# Fitting a helical minibinder to RecX

The surface this binder covers on RecX, a regulatory protein from Natranaerovirga, runs from a small patch of strands and an acidic loop across neighbouring helices. Aromatic side chains sit among charged and polar ones. The binder has 82 residues and meets this surface mostly with its third helix.

Target sequence: MKVTKLLKDNNKNKIAVYIDDDYYFWLTQKEIDKLELEEDAEISYGRITSIIDNIVFKKAKSKAMNLLKYCDRTEYEIKNKLAQNGYIDSVIENVIFFLKEYNYVDDYKYACNYVNYHQNKSILQLKGLLLKKGIDKTLIHEALEHMEVKEEDIIHNIIVKKSRNYDFNKREDVQKMYYHLIRKGFNAPTVINKINQYKS

Starting binder: MLSPEERAEVRRQLQRAKAAYEEYERRARDTAESRAILAEVREVIEELDELLRTSDDPLAWFRVELVSRIIYRRLRRSLARQ

This is the structural model for those sequences.
Amino acid sequence: MKVTKLLKDNNKNKIAVYIDDDYYFWLTQKEIDKLELEEDAEISYGRITSIIDNIVFKKAKSKAMNLLKYCDRTEYEIKNKLAQNGYIDSVIENVIFFLKEYNYVDDYKYACNYVNYHQNKSILQLKGLLLKKGIDKTLIHEALEHMEVKEEDIIHNIIVKKSRNYDFNKREDVQKMYYHLIRKGFNAPTVINKINQYKS
Amino acid sequence: MLSPEERAEVRRQLQRAKAAYEEYERRARDTAESRAILAEVREVIEELDELLRTSDDPLAWFRVELVSRIIYRRLRRSLARQ
Repeated sequence: MKVTKLLKDNNKNKIAVYIDDDYYFWLTQKEIDKLELEEDAEISYGRITSIIDNIVFKKAKSKAMNLLKYCDRTEYEIKNKLAQNGYIDSVIENVIFFLKEYNYVDDYKYACNYVNYHQNKSILQLKGLLLKKGIDKTLIHEALEHMEVKEEDIIHNIIVKKSRNYDFNKREDVQKMYYHLIRKGFNAPTVINKINQYKS
Repeated sequence: MLSPEERAEVRRQLQRAKAAYEEYERRARDTAESRAILAEVREVIEELDELLRTSDDPLAWFRVELVSRIIYRRLRRSLARQ
């Protein structure tokens, strides 16, 4: 196998290393010099894996730990950030395995915390937001079943907060509140039931 | 330790590399270059098989997957150039 290209990115101080015309990793100039990598030089399978294990994986792991330093992240978010930083899938999967093994990433725990922190959103909206974060549907479903605050209580609080601007004995105002809550994704039978409870 | 699903994926990648080796062996022109590639790749495949038989270390299994994908691409491209 042959190192076919060493492409410098002056903006990021990264040198992209291509082997047999495929991208493998980026290295700093200092790392290139220490490894004595040169264009058109032969490179063995063992040398490629050694570079990945001793340099590239450590960089990717350090990047992932830095992302987690400031807030919780889903597995999908970490994979995307590592891909954007120029790591190939095999390196990314190795980092993800490490993070899960040491409980630095836990999508179920993430979903549970997300749902309980966003107790002003409908179940439908929470499901959509968690799906966009790449969390498995089964984990989302389980997290939603264990919500601390039920959807009917969220609906009740919204009705109470806005009730000063509404007369629920007026059909027009009932319809306005109904469509307001439906637009937010709340369950229609539950909304109707809660509005009716306020009419007395 | 890798999950059963992750182990199965690694085994699939190694089998793809072995199939590519067998196809290359059958179809490649007999040249000094093709003989060198076959000898090198056969030795590496034997090492990958040994790693899977003797190690439960996730790093060894990730290495097998990586090298299997490299072998597959190299052999497919080398054959296509003939």

Every structure and outcome here comes from a prediction model's assessment of the interface, with nothing measured in a lab. Each step makes its swaps on the running best, which begins as the starting binder.

## Step 1: Positions 2 and 70

The binder changes L to D at position 2 and I to W at position 70. According to the prediction, this variant binds far worse than the running best.

L2 originally rests on target F97, and I70 nestles among target M1, Y24 and Y45. The variant cannot be placed reliably, so its contacts are unknown. A charge beside the F97 ring may be unwelcome, or tryptophan may be too bulky.

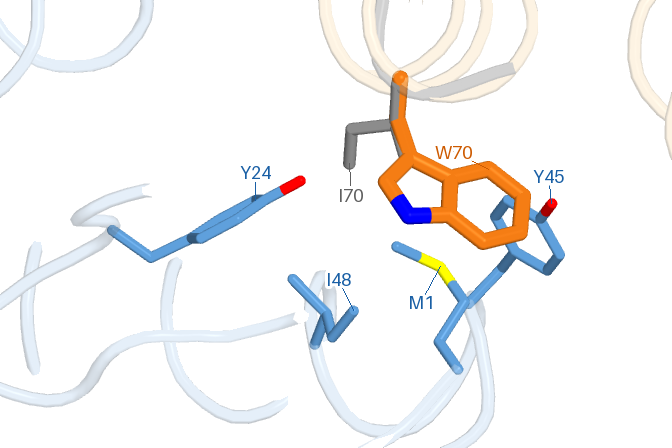
I to W at position 70, laid onto the earlier design's pose near target M1, Y24, Y45 and I48, with the old side chain gray, the new one orange and target residues blue. Only one of the repeated predictions is pictured each time, with dashes for its possible hydrogen bonds; the text goes by what most predictions agree on, which may be fewer bonds.

## Step 2: Positions 1 and 40

The swaps are M to E at position 1 and E to N at position 40. Predicted affinity declines from the running best.

Binder residue 1 only grazes target F97 and E101 in either form. E40 lies against target Y45, which the shorter asparagine hardly reaches. That lost packing could explain the decline, as could a new negative charge near E101.

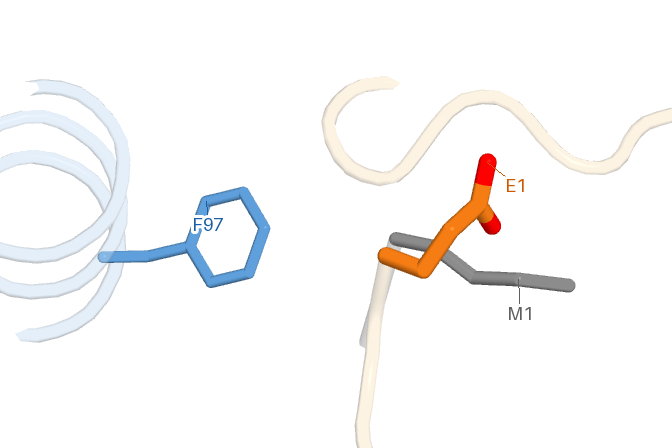
M to E at binder position 1, with target F97.

## Step 3: Positions 6 and 62

With E to R at position 6 and F to H at position 62, modelled binding is greatly diminished.

Binder F62 spans target E93, N94 and F97. Histidine, smaller and more polar, keeps E93 and N94 but loses the aromatic partner. Position 6 also gives up a faint touch on F97, and binder R73 loses its hydrogen bond to target Y24. Weaker coverage of F97 is a plausible cause.

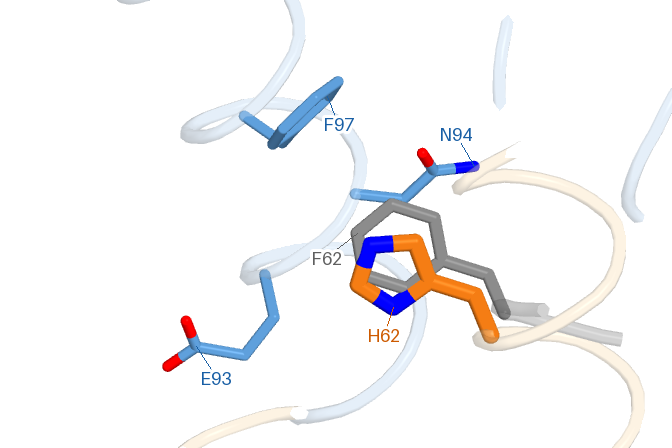
F to H at position 62, with target E93, N94 and F97.

## Step 4: Positions 69 and 70

Next come R to E at position 69 and I to M at position 70. The model suggests this variant may well bind more tightly than the running best.

Binder position 69 has no lasting target contact either way. M70 keeps target M1, Y24 and Y45 and adds I48, although the bond from binder R73 to Y24 disappears. A flexible, unbranched chain may reach into this hydrophobic patch better than isoleucine, without tryptophan's bulk. The credit cannot be divided, and both swaps carry forward.

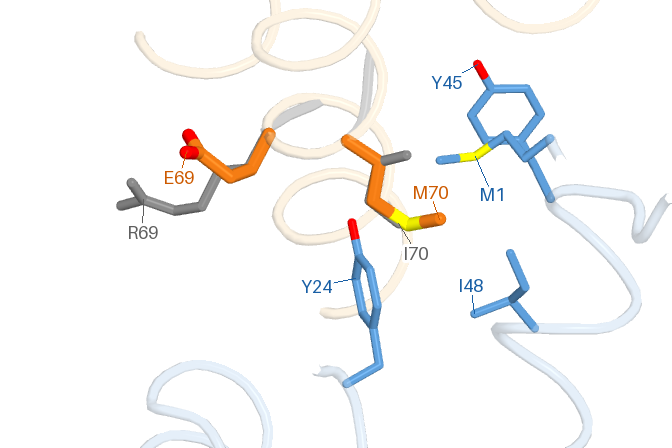
I to M at position 70 and R to E at position 69, with target M1, Y24, Y45 and I48.

## Step 5: Positions 40 and 74

Changing E to T at position 40 and R to F at position 74 gives a variant predicted to bind far worse than the running best.

Binder E40 and R74 both meet target Y45, the arginine through a hydrogen bond, and R74 also leans on target M1. No dependable pose emerges for the variant. Threonine is short and phenylalanine cannot donate that bond, so the hold on Y45 may suffer twice.

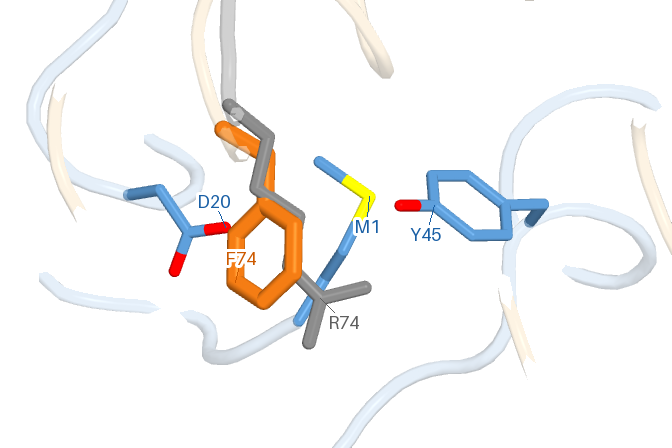
R to F at position 74, with target M1, D20 and Y45.

## Step 6: Positions 40 and 62

Here the swaps are E to V at position 40 and F to L at position 62. Computed affinity falls steeply from the running best.

The model cannot settle on a placement. Both new side chains are hydrophobic, but valine may lack the reach to target Y45, and leucine lacks the flat ring that lay against target F97.

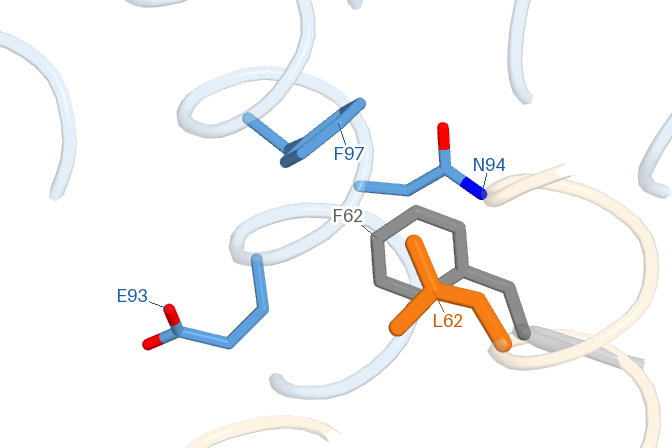
F to L at position 62, with target E93, N94 and F97.

## Step 7: Positions 40 and 63

This mutant carries E to L at position 40 and R to P at position 63. Its predicted binding is sharply reduced.

Binder R63 lies across target T49 and forms a salt bridge with D53. Proline cannot make that bridge and tends to disrupt helices, which makes it a strong suspect. With no trustworthy pose, how leucine fits against target Y45 stays unknown.

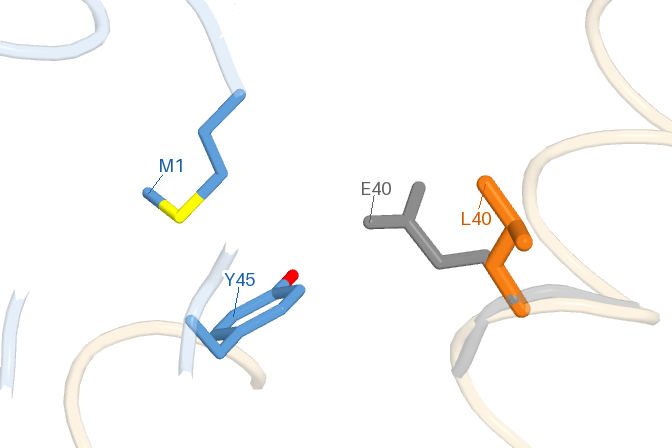
E to L at position 40, laid onto the earlier design's pose near target M1 and Y45.

## Step 8: Positions 40 and 44

The binder takes E to W at position 40 and V to T at position 44. This variant is expected to bind much less tightly than the running best.

Both original residues press on target Y45 from the binder's second helix. The variant's placement is again uncertain. Tryptophan may crowd the tyrosine, while threonine puts a hydroxyl into a nonpolar contact.

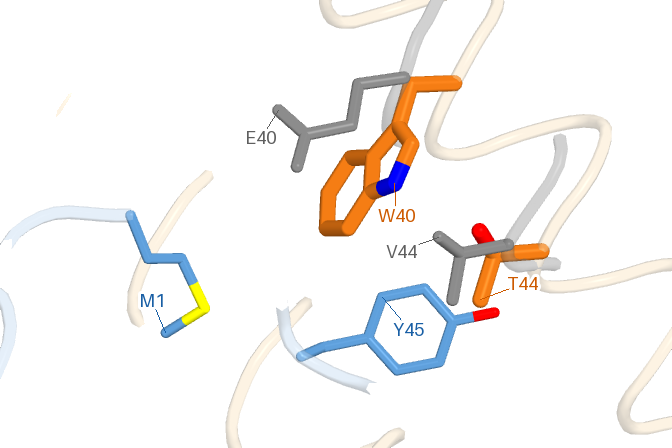
E to W at position 40 and V to T at position 44, with target M1 and Y45.

## Step 9: Positions 59 and 73

The swaps are L to Q at position 59 and R to K at position 73. According to the prediction, the variant binds better than the running best.

Binder L59 only brushes target N94, whereas glutamine hydrogen-bonds to it. K73 preserves the salt bridge to target D22. Pairing one amide with another is the likelier source of the gain, though neither swap is tested alone. Both carry forward.

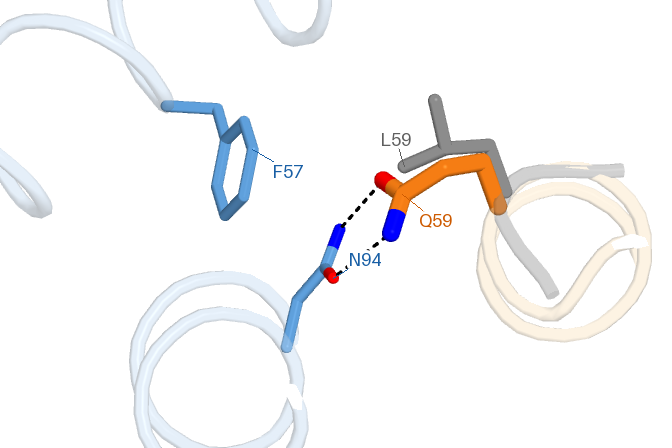
L to Q at position 59, with target F57 and N94.

## Step 10: Positions 62 and 66

Now the binder changes F to L at position 62 and L to R at position 66. Predicted affinity drops far below the running best.

L62 keeps target N94 and F97 but loses E93. L66 sits loosely near target Y24, T49, I52, I88 and S90, while arginine contacts I52 and S90 firmly and bridges to D53. Elsewhere, binder V67 leaves target Y45 and K73 loses its bridge to D22, suggesting that the helix shifts.

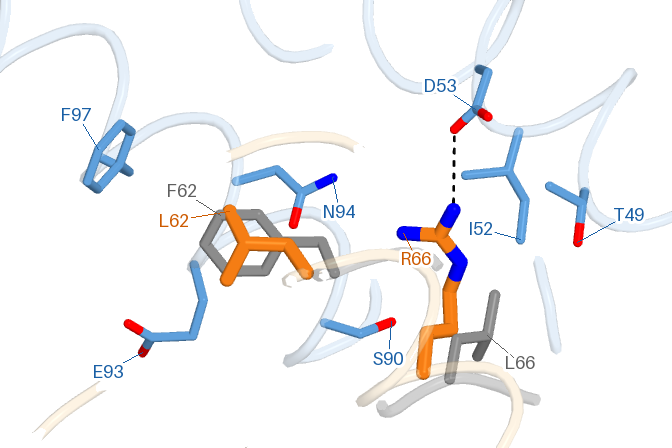
L to R at position 66 and F to L at position 62, with target T49, I52, D53, S90, E93, N94 and F97.

## Step 11: Positions 1 and 74

With M to G at position 1 and R to Q at position 74, modelled binding is diminished.

Binder G1 replaces faint contacts with a backbone hydrogen bond to target E101. Q74 still hydrogen-bonds to target Y45 but no longer rests on target M1. Losing that packing may contribute, but this pair cannot show which swap matters.

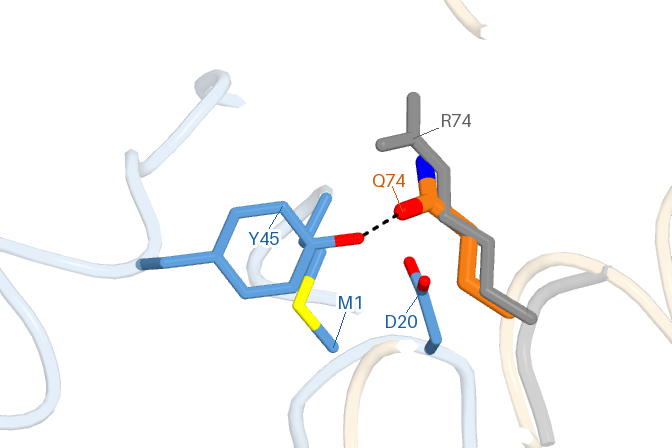
R to Q at position 74, with target M1, D20 and Y45.

## Step 12: Positions 1 and 77

This variant combines M to G at position 1 with R to K at position 77. By the model's estimate, it may well bind about as tightly as the running best, which stays in place.

Like the arginine, K77 bonds to the backbone of target D20 and bridges to D22, so either positive side chain seems suitable. Binder G1 again bonds to target E101, while K73 loses its own bridge to D22.

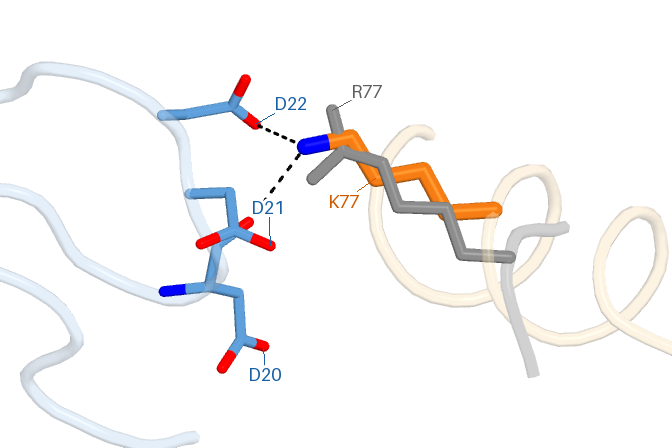
R to K at position 77, with target D20, D21 and D22.

## Step 13: Positions 65 and 74

The swaps are E to K at position 65 and R to Q at position 74. The variant is predicted to bind about as well as the running best, and neither swap is kept.

Binder position 65, previously without a stable partner, gains a salt bridge to target E93. Q74 again holds target Y45 and releases target M1. The gain and loss may cancel, or both may be small.

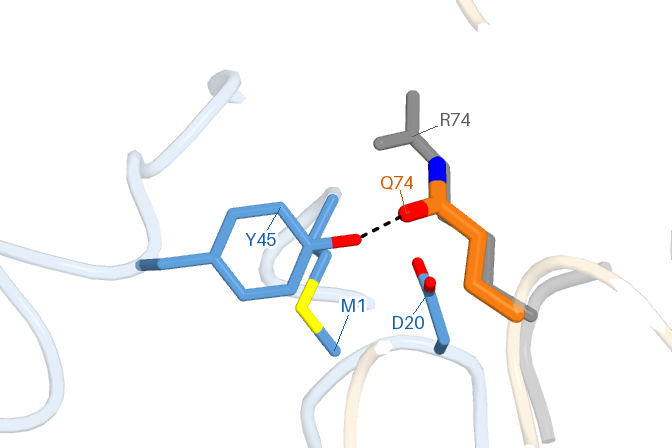
R to Q at position 74, with target M1, D20 and Y45.

## Step 14: Positions 62 and 66

The binder takes F to L at position 62 and L to M at position 66. Computed affinity shows a large decline from the running best.

M66 turns loose contacts into close packing with target T49, I52 and S90. However, L62 retains only target N94, and binder K73 loses its bridge to target D22. Every variant lacking F62 has fared badly, which points to that ring, though each carries another swap too.

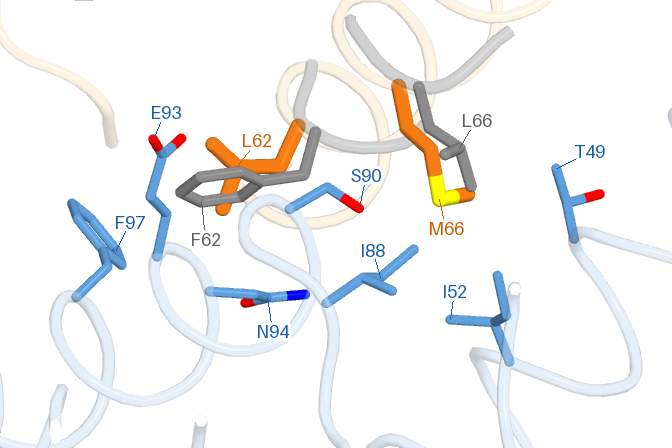
L to M at position 66 and F to L at position 62, with target T49, I52, I88, S90, E93, N94 and F97.

## Step 15: Positions 1 and 65

This mutant pairs M to G at position 1 with E to K at position 65. Predicted binding is essentially preserved, and the running best stands.

Binder G1 bonds to target E101 and K65 bridges to target E93, yet no benefit follows. The contacts do not explain this, although exposed polar pairs often gain little over bonding with water.

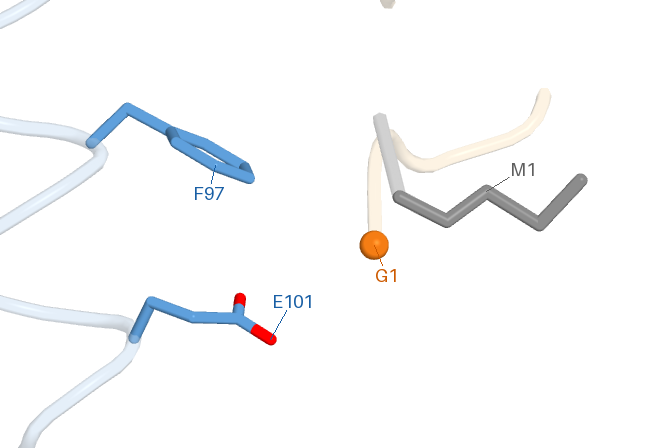
M to G at binder position 1, with target F97 and E101.

## The resulting design

The best design overall comes from step 9, with Q59, E69, M70 and K73 as its new residues. It has a confidently modelled interface and is predicted to bind better than the start.

Final binder: MLSPEERAEVRRQLQRAKAAYEEYERRARDTAESRAILAEVREVIEELDELLRTSDDPQAWFRVELVSEMIYKRLRRSLARQ

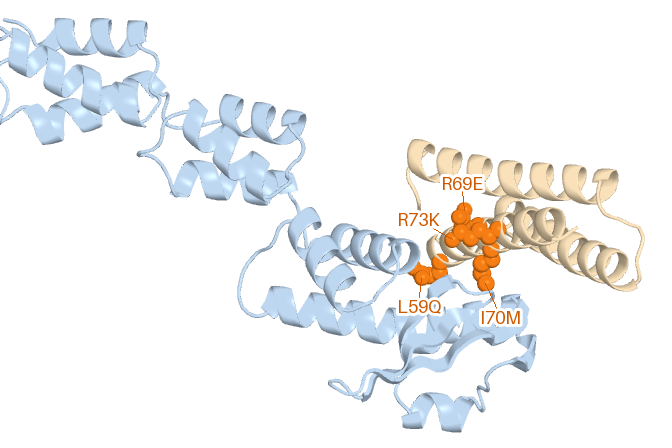
The whole final complex, with the target pale blue, the binder pale orange and side chains that differ from the start as orange spheres.

## What RecX wants from a binder

The predictions favor covering two aromatic sites, though paired swaps make each position's role an inference. Target Y45 is surrounded by binder E40, V44, V67, I71 and the hydrogen-bonding R74, with flexible M70 extending to target I48. Target F97 is covered by binder L2, P58 and the ring of F62.

Polar partners complete the favored interface: an amide at binder position 59 for target N94, arginine at 63 for D53, and positive side chains at 73 and 77 for the acidic loop around D22.

The predictions argue against replacing binder E40 or F62, and for caution with tryptophan at 70, proline at 63 or phenylalanine at 74. Extra polar bonds from positions 1 and 65 bring no predicted gain, and closer packing at 66 does not rescue a design lacking F62.